Interviewer: How does an antibody grip a largely helical surface where greasy side chains lie among glutamates and arginines? That is the problem at this site on the bromodomain of the nucleosome-remodeling factor subunit NURF301-like, from Caenorhabditis elegans.

The target sequence is: QLTRADYTHVFELLELLLEHRMSTPFRNPVDLNEFPDYEKFIKKPMDLSTITKKVERTEYLYLSQFVNDVNQMFENAKTYNPKGNAVFKCAETMQEVFDKKLIDV

The starting antibody Fv is: VH: QVQLQQSRAELARPGASVKMSCKASGYIFTDSQMQWVKQRPGQALEWIGYINPKNDNTKNNQKFKDKATLTADKSSSTAYMQLSSLTSDDSAVYYCARLGLLRSYWGQGTTLTVSS VL: DIVLTQSPAILSVTPGDSVSLSCRASQSVKINLHWYQQRSHESPRLLITYVSILASGIPSRFSGNGSGTDFTLNINSVETEDFGMYFCQQRLSEVITFGGGTKLEIK

Here is the predicted structure of the unmutated complex.
């Protein structure tokens, strides 16, 4: 289960992602009015605001559940957007930043 | 470097309105909510509300619903707060703030004095 | 709204003393409890976030603990720059509330 030290690491990872200049596409849920076909392709929407609320409400029991949601968020972006698209590139960069910091912690 | 620069001190008469500003730099203005906080001399901080500059959505503390109007100008990365129907109870320092998870960023404060 | 009640209102100490400041919430805020310091004529400064996590640049003499409704800010060996106001804050929902503050003053 998540320890007190794990929560410190989780908030550090979230702050790293939220403060990154490429975080904009991931800060809030995808707007279905803007992208009406999104739910056809993406079965588990995920974003940084939802992840943050889940952490704050202690809804993750294990670090792996948190990591899975972050990975799901980036995978969604790579699934919905064509390779080379700006959002796809943001997801690639942000995933690398997250993976590097996750190992270092 | 995140910075929040607030407008100069205001002197106003009862019943008037004032509009103060908070210019943001060092981050993408539309990515974060801007909070507004009131502090009367020697007293606690009171949350007024926030604005989301991306879509102009606001949420106000019920106490300030008819007192404070929050707006933002994306092109200048500036948030505004207008206070209406001023009374002596409105004399205070007003802060803008961007609240992160592990860091917070506050403006230097704008002092409003309401006197007859 | 979630009411945060701080005690004591005023705490008079000599530099080198260790002190604890209390913040009580009217309902559970889980881990969403933060502490700010405000020195005279300055903007608030984040000290502790999410109960116990030290904010960037905050010395280790500051610590926090608690959960749910009862929270404590500890200052081990108060230094002269520590005098001022201390506020707790919660942000569990979009509605932010602050405690009434504790003034830490020189004896």
């Amino acid at each position: 289960q998540l320890t007190r030290a794990d929560y410190t690491h989780v908030f550090e990872l979230l702050e790293l992602l939220l403060e990154h200049r490429m975080s904009t596409p991931f800060r809030n849920p995808v707007d279905l009015n803007e992208f009406p076909d999104y739910e056809k392709f993406i079965k588990k929407p995920m974003d940084l605001s939802t992840i943050t609320k889940k952490v704050e409400r202690t809804e993750y029991l294990y670090l792996s559940q948190f990591v899975n949601d972050v990975n799901q968020m980036f995978e969604n972006a790579k699934t919905y957007n064509p390779k080379g698209n700006a959002v796809f590139k943001c997801a690639e960069t942000m995933q690398e930043v997250f993976d590097k910091k996750l190992i270092d912690v | 470097q995140v910075q929040l620069q607030q407008s100069r001190a205001e002197l106003a008469r009862p019943g008037a309105s004032v509009k103060m500003s908070c210019k943001a730099s060092g981050y993408i203005f539309t990515d974060s909510q801007m909070q507004w906080v009131k502090q009367r001399p020697g007293q606690a901080l009171e949350w007024i509300g926030y604005i989301n500059p991306k879509n102009d959505n606001t949420k106000n503390n019920q106490k300030f619903k008819d007192k404070a109007t929050l707006t933002a100008d994306k092109s200048s990365s500036t948030a505004y707060m207008q206070l209406s129907s001023l009374t002596s109870d409105d004399s205070a320092v007003y802060y803008c703030a961007r609240l992160g998870l592990l860091r917070s960023y506050w403006g230097q404060g704008t002092t409003l004095t309401v006197s007859s | 709204d979630i009411v945060l009640t701080q005690s004591p209102a005023i705490l008079s100490v000599t530099p080198g003393d260790s002190v604890s400041l209390s913040c009580r919430a009217s309902q559970s805020v889980k881990i969403n409890l933060h502490w700010y310091q405000q020195r005279s004529h300055e903007s608030p400064r984040l000290l502790i976030t999410y109960v116990s996590i030290l904010a960037s640049g905050i010395p280790s003499r500051f610590s926090g603990n608690g959960s749910g409704t009862d929270f404590t800010l500890n200052i081990n060996s108060v230094e002269t720059e520590d005098f001022g106001m201390y506020f707790c804050q919660q942000r569990l929902s979009e509605v932010i509330t602050f405690g009434g503050g504790t003034k830490l003053e020189i004896k």

Designer: A binder has to cover the nonpolar surface without leaving charged groups buried and unpaired. Every structure and binding effect we discuss is computed, and none is measured. Binder residues are marked VH or VL and numbered sequentially along each chain, not by an antibody scheme.

Interviewer: Suppose the first round brings VL Asn32→Arg. Does that make a poorer binder?

Designer: Yes, a far poorer one in the prediction. This CDR-L1 asparagine only grazes target Glu56, and with arginine the complex has no reliable pose. Nearby opposite charge looks inviting, but the long side chain may not fit. The starting design stays.

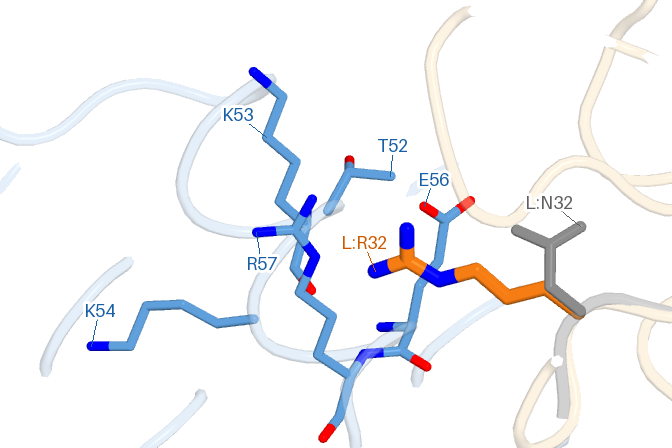
VL Asn32→Arg is overlaid on the earlier pose, with the old side chain gray, the new one orange, and target residues including Glu56 and Arg57 blue. Here and below, any dashes link polar atoms that lie close in one sampled model; the text goes by what most predictions agree on, which may be fewer bonds.

Interviewer: Which direction does binding move with VL Ile53→Asn?

Designer: Steeply downward, as modelled. In CDR-L2, isoleucine rests against target Thr8 and Phe11. Asparagine makes a hydrogen bond to Thr8 but leaves Phe11. A polar bond is apparently poor payment for uncovering an aromatic ring, so isoleucine stays.

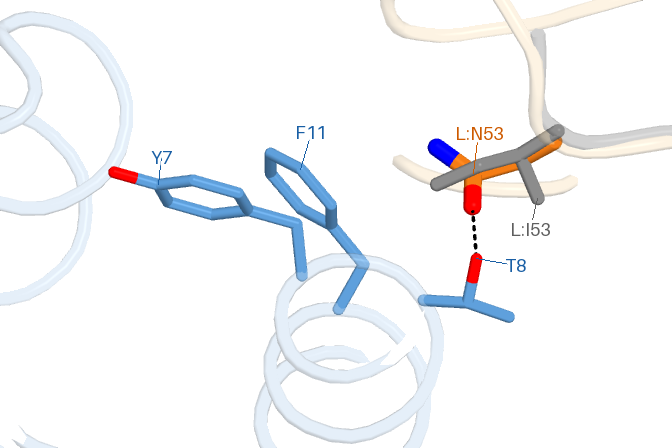
VL Ile53→Asn is shown with target Tyr7, Thr8 and Phe11.

Interviewer: Up, down or flat: how do VH Lys54→Glu and VL Lys30→Glu together affect binding?

Designer: Down, by prediction, so neither is kept. VH position 54, in CDR-H2, has no lasting contact either way. VL Lys30, in CDR-L1, lies against target Arg57 and hydrogen-bonds to its backbone, whereas glutamate only brushes Glu56 and Arg57. VL Ile31 also loses target Tyr7. Glutamate cannot donate that hydrogen bond, which may matter, but the two swaps are not separated.

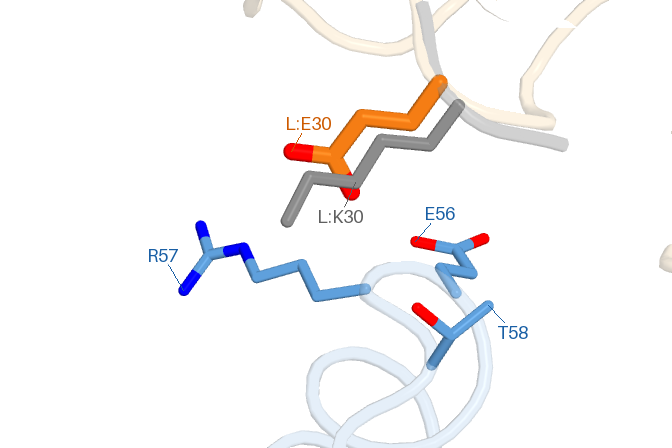
VL Lys30→Glu is shown with target Glu56, Arg57 and Thr58.

Interviewer: What consequence does VH Leu101→Val have?

Designer: Predicted binding becomes much weaker. This CDR-H3 leucine nestles against target Leu14, Glu15 and Leu18, with a backbone hydrogen bond to Glu15. The valine variant has no trustworthy pose. Valine is also nonpolar, but it is shorter and branches next to the backbone, so reach and shape probably count here.

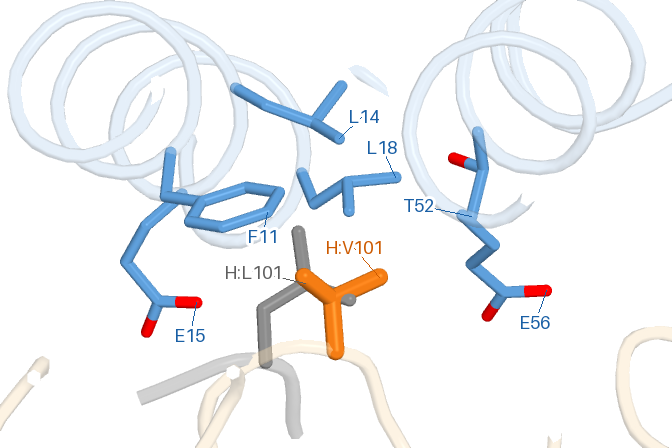
VH Leu101→Val appears among target residues including Phe11, Leu14, Glu15 and Leu18.

Interviewer: Would VH Arg98→Tyr bind less well than the best design so far?

Designer: Yes, it is expected to bind far less well. Arg98, in CDR-H3, forms a salt bridge with target Glu19, although it also sits near the like charge of target Arg27. With tyrosine, no dependable arrangement emerges. The salt bridge seems worth more than relief from that repulsion, and the starting design still stands.

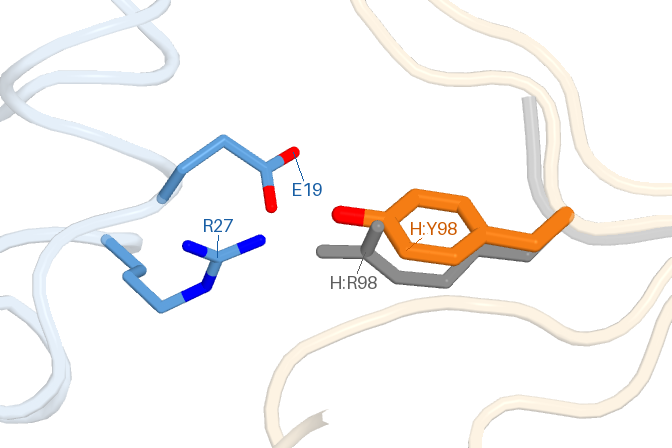
VH Arg98→Tyr is overlaid on the earlier pose beside target Glu19 and Arg27.

Interviewer: Suppose VH Asp31→His is present. Is the binder poorer?

Designer: No, it is predicted to be better, and the swap carries forward. In CDR-H1, aspartate touches target Thr24 and Arg27, with a hydrogen bond to the former and a backbone hydrogen bond to the latter. Histidine keeps all this and reaches target Arg21.

Elsewhere, VH Ile28 meets Arg21 and VH Leu101 meets target Phe11. VH Ser32 loses its hydrogen bond to Arg27, while VH Arg98 is no longer close to that like charge. The benefit may come from this wider resettling.

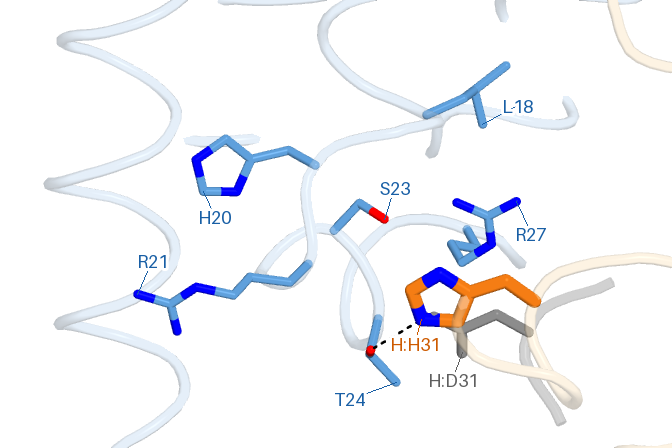
VH Asp31→His appears among target residues including Arg21, Thr24 and Arg27.

Interviewer: Which way does binding go with VH Lys54→Asn plus VL Tyr50→Leu?

Designer: Sharply downward in the computation, so both are dropped. The lysine only skims target Asn28, but the CDR-L2 tyrosine presses on target Phe11 and Glu56 and hydrogen-bonds to Glu56. The variant cannot be placed with confidence. Losing tyrosine is the likelier cause, though this round cannot establish it.

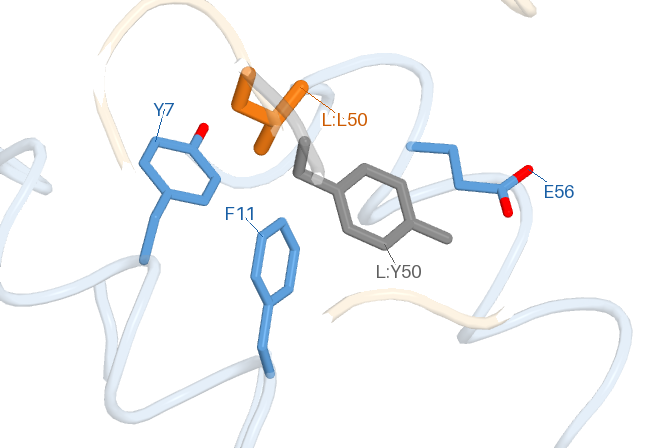
VL Tyr50→Leu is shown with target Tyr7, Phe11 and Glu56.

Interviewer: Up, down or flat for VL Lys30→Phe with VL Ser52→Ala?

Designer: Up, as predicted, and both join the best design so far. By now Lys30 merely leans on target Arg57, and phenylalanine does likewise. In CDR-L2, serine's hydrogen bond to target Arg4 gives way to packing by alanine. VL Leu92, in CDR-L3, also gains contact with Arg57. Arginine's hydrocarbon stem and flat head can suit nonpolar neighbours, which may explain the gain, but the credit belongs to the pair.

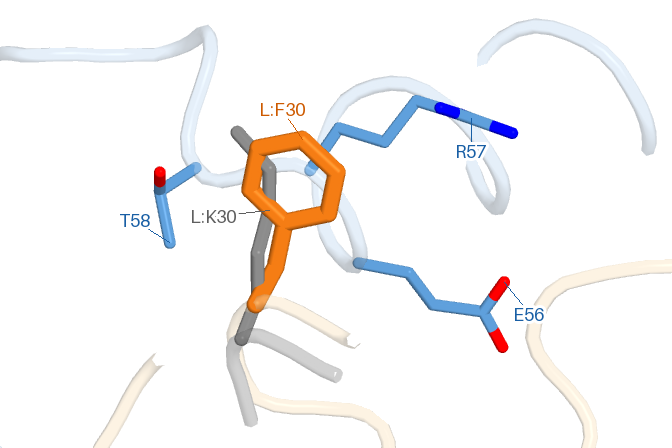
VL Lys30→Phe is shown with target Glu56, Arg57 and Thr58.

Interviewer: What does VL Tyr50→Trp do to binding?

Designer: Modelled binding weakens, so tyrosine stays. Tryptophan still covers target Phe11 and Glu56 but lacks the hydrogen bond to Glu56. VL Ile31 also loses touch with Glu56, while VH Leu101 gains packing on target Glu15. A larger ring does not seem to replace a well-placed hydroxyl.

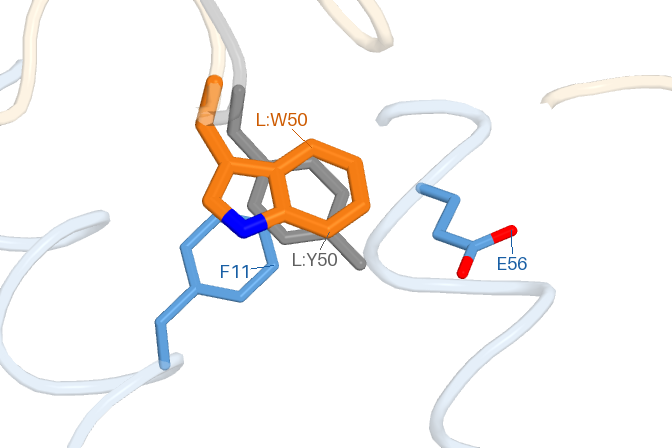
VL Tyr50→Trp is shown with target Phe11 and Glu56.

Interviewer: Would VL Val51→Ile bind less well than the best design so far?

Designer: No, about as well, according to the prediction. Either side chain at this CDR-L2 position hardly reaches target Arg4, so the extra carbon presumably finds little to do. Valine stays.

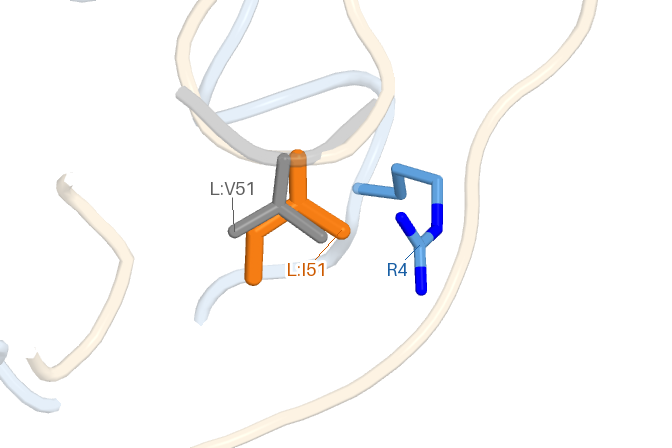
VL Val51→Ile is shown with target Arg4.

Interviewer: Suppose the next round has VL Tyr50→Phe. Is that a poorer binder?

Designer: Yes, a much poorer one by computation. The ring still sits on target Phe11 and Glu56, but the hydrogen bond disappears. As with tryptophan, VL Ile31 leaves Glu56 and VH Leu101 picks up target Glu15. Since the swap removes only the hydroxyl, its bond to Glu56 looks important. The contacts do not explain why tryptophan suffers less.

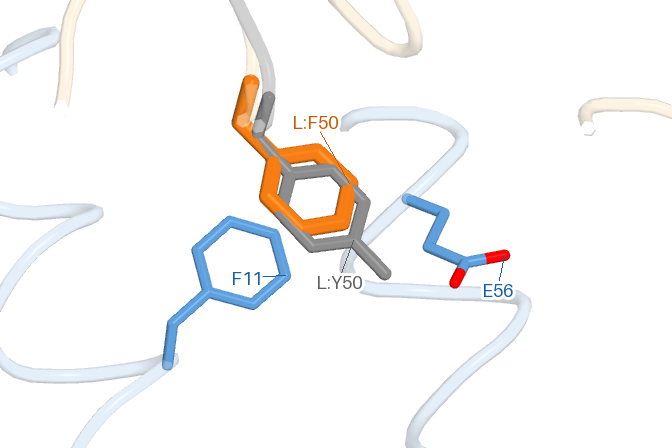
VL Tyr50→Phe is shown with target Phe11 and Glu56.

Interviewer: Where does binding move with VL Val51→Gln?

Designer: Nowhere much; the prediction stays about flat. Glutamine, like valine, makes only glancing contact with target Arg4. With both polar and nonpolar replacements tolerated, this position seems peripheral, and valine remains.

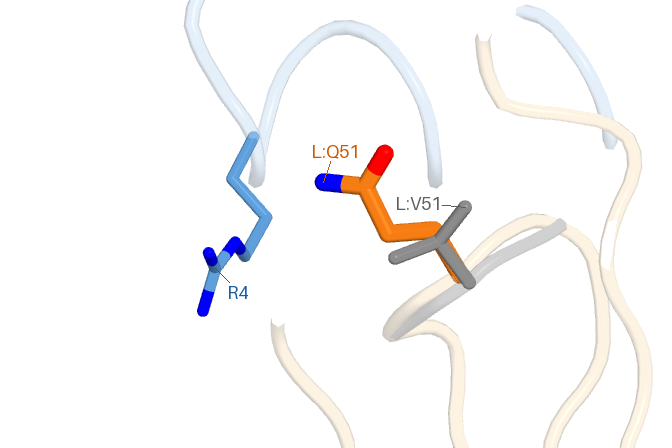
VL Val51→Gln is shown with target Arg4.

Interviewer: Up, down or flat with VH Leu102→Asp and VL Ile31→Ala together?

Designer: Far down, as modelled, and neither is retained. The CDR-H3 leucine lies across target Phe11, Glu12 and Glu15, with a backbone hydrogen bond to Glu15. The CDR-L1 isoleucine contacts target Tyr7, Phe11, Glu56 and Thr58. The variant has no convincing pose. Aspartate would bring negative charge to two glutamates, and alanine would leave aromatic surface uncovered, so either or both could be responsible.

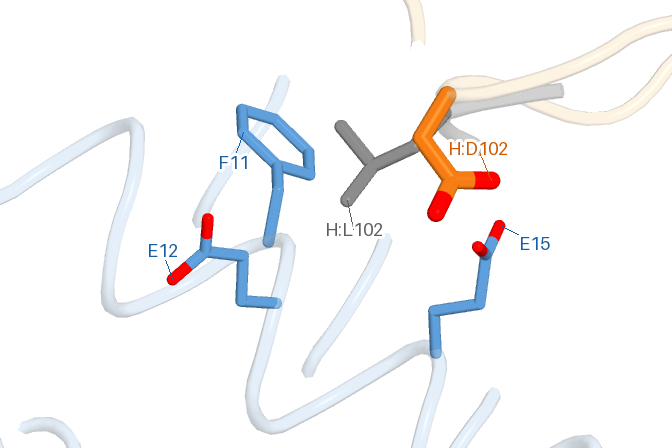
VH Leu102→Asp is overlaid on the earlier pose beside target Phe11, Glu12 and Glu15.

Interviewer: What follows from VH Gly100→Thr?

Designer: Predicted binding becomes stronger, and threonine is kept. The CDR-H3 glycine scarcely meets target Glu15, whereas threonine hydrogen-bonds to it. VH Leu101 also gains packing against Glu15, although VH Arg103 loses its salt bridge there. A small neutral donor and closer packing appear to outweigh that lost charge pair.

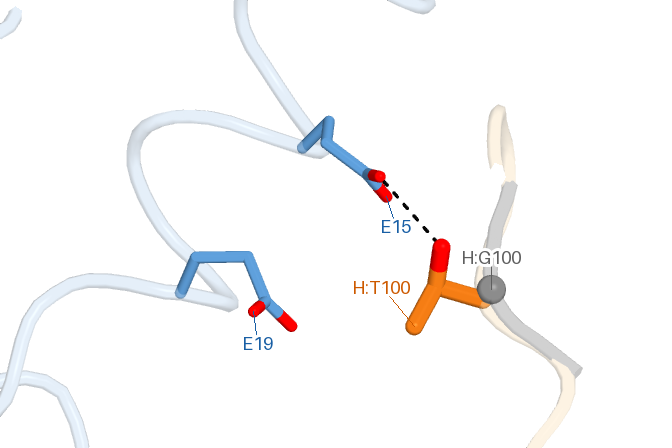
VH Gly100→Thr is shown with target Glu15 and Glu19.

Interviewer: Would VH Thr100→Asp bind less well than this new design?

Designer: Yes, less well in the model, so threonine stays. Aspartate gives up the hydrogen bond and puts negative charge close to target Glu15 and Glu19. VH Arg103 regains its salt bridge with Glu15, but that apparently cannot offset the repulsion and the missing bond.

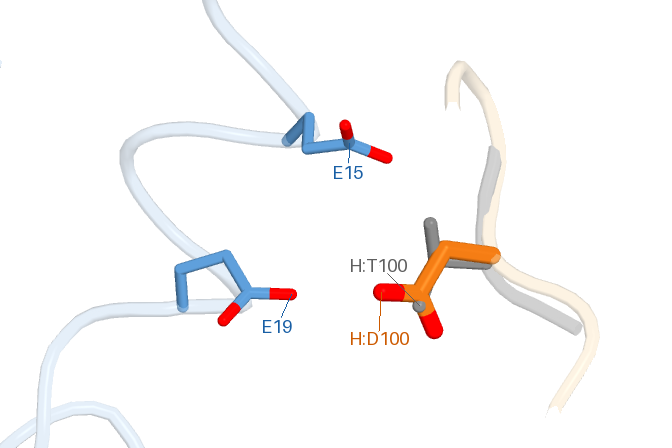
VH Thr100→Asp is shown with target Glu15 and Glu19.

Interviewer: Suppose we have VH His31→Asn. Does the binder become poorer?

Designer: No, it is expected to be about as good, and histidine remains. Asparagine loses packing on target Thr24 but keeps the hydrogen bond there, plus the packing and backbone hydrogen bond with target Arg27. The ring therefore looks dispensable. A neutral polar side chain may simply suit this spot better than aspartate, despite the nearby arginines.

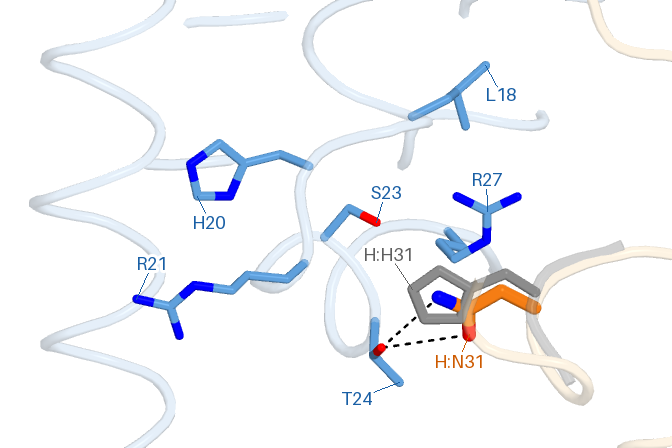
VH His31→Asn appears among target residues including Arg21, Thr24 and Arg27.

Interviewer: Which direction does binding take with VH Ile28→Val?

Designer: Computed binding stays roughly level. Both side chains rest on target Arg21 from CDR-H1, so the shorter one seems sufficient. With no clear gain, isoleucine stays.

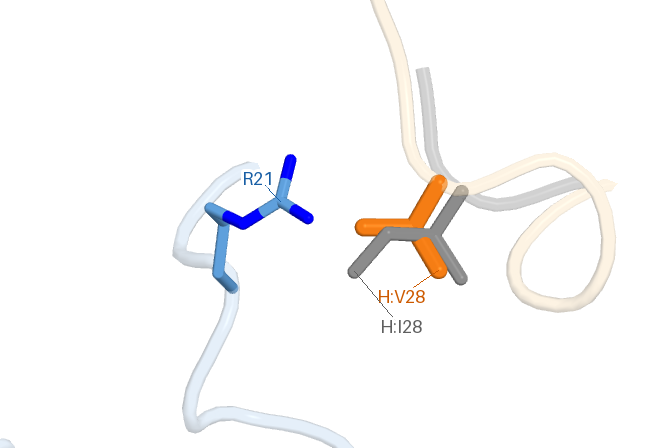
VH Ile28→Val is shown with target Arg21.

Interviewer: Which design is best overall?

Designer: The one carrying VH Asp31→His, VH Gly100→Thr, VL Lys30→Phe and VL Ser52→Ala. It is predicted to bind far better than the start, with a confidently modelled interface.

Its sequence is: VH: QVQLQQSRAELARPGASVKMSCKASGYIFTHSQMQWVKQRPGQALEWIGYINPKNDNTKNNQKFKDKATLTADKSSSTAYMQLSSLTSDDSAVYYCARLTLLRSYWGQGTTLTVSS VL: DIVLTQSPAILSVTPGDSVSLSCRASQSVFINLHWYQQRSHESPRLLITYVAILASGIPSRFSGNGSGTDFTLNINSVETEDFGMYFCQQRLSEVITFGGGTKLEIK

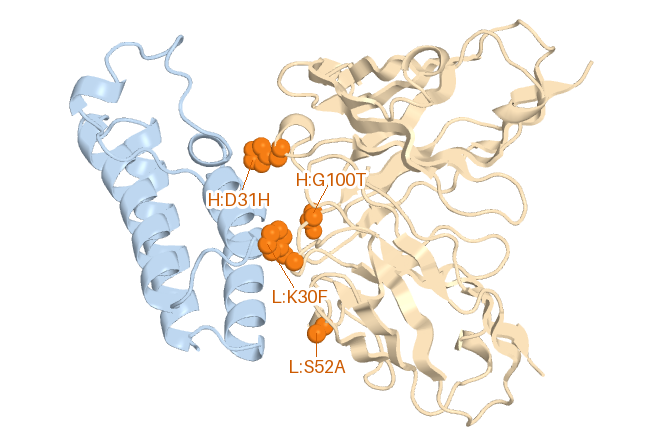
The whole final complex has the target in pale blue and the binder in pale orange, with side chains that differ from the start as orange spheres.

Interviewer: What does this target want from a binder?

Designer: The predictions favor a nonpolar cluster around target Phe11, built from VH Leu101 and Leu102 and VL Ile31, Tyr50 and Ile53, with VH Leu101 extending to target Leu14 and Leu18. They also favor partners for the surrounding glutamates: positive VH Arg98 for Glu19, VH Thr100 for Glu15, and the VL Tyr50 hydroxyl for Glu56.

Near the target's arginines, they favor neutral side chains. That means histidine or asparagine at VH 31, isoleucine or valine at VH 28, and VL Phe30 together with Ala52, while VL Leu92 adds contact with target Arg57. VL 51 appears forgiving.

They argue against shortening VH Leu101, making VL Ile53 polar, removing the VL Tyr50 hydroxyl or the VH Arg98 charge, putting arginine at VL 32, and bringing acidic side chains up to the glutamates that face CDR-H3.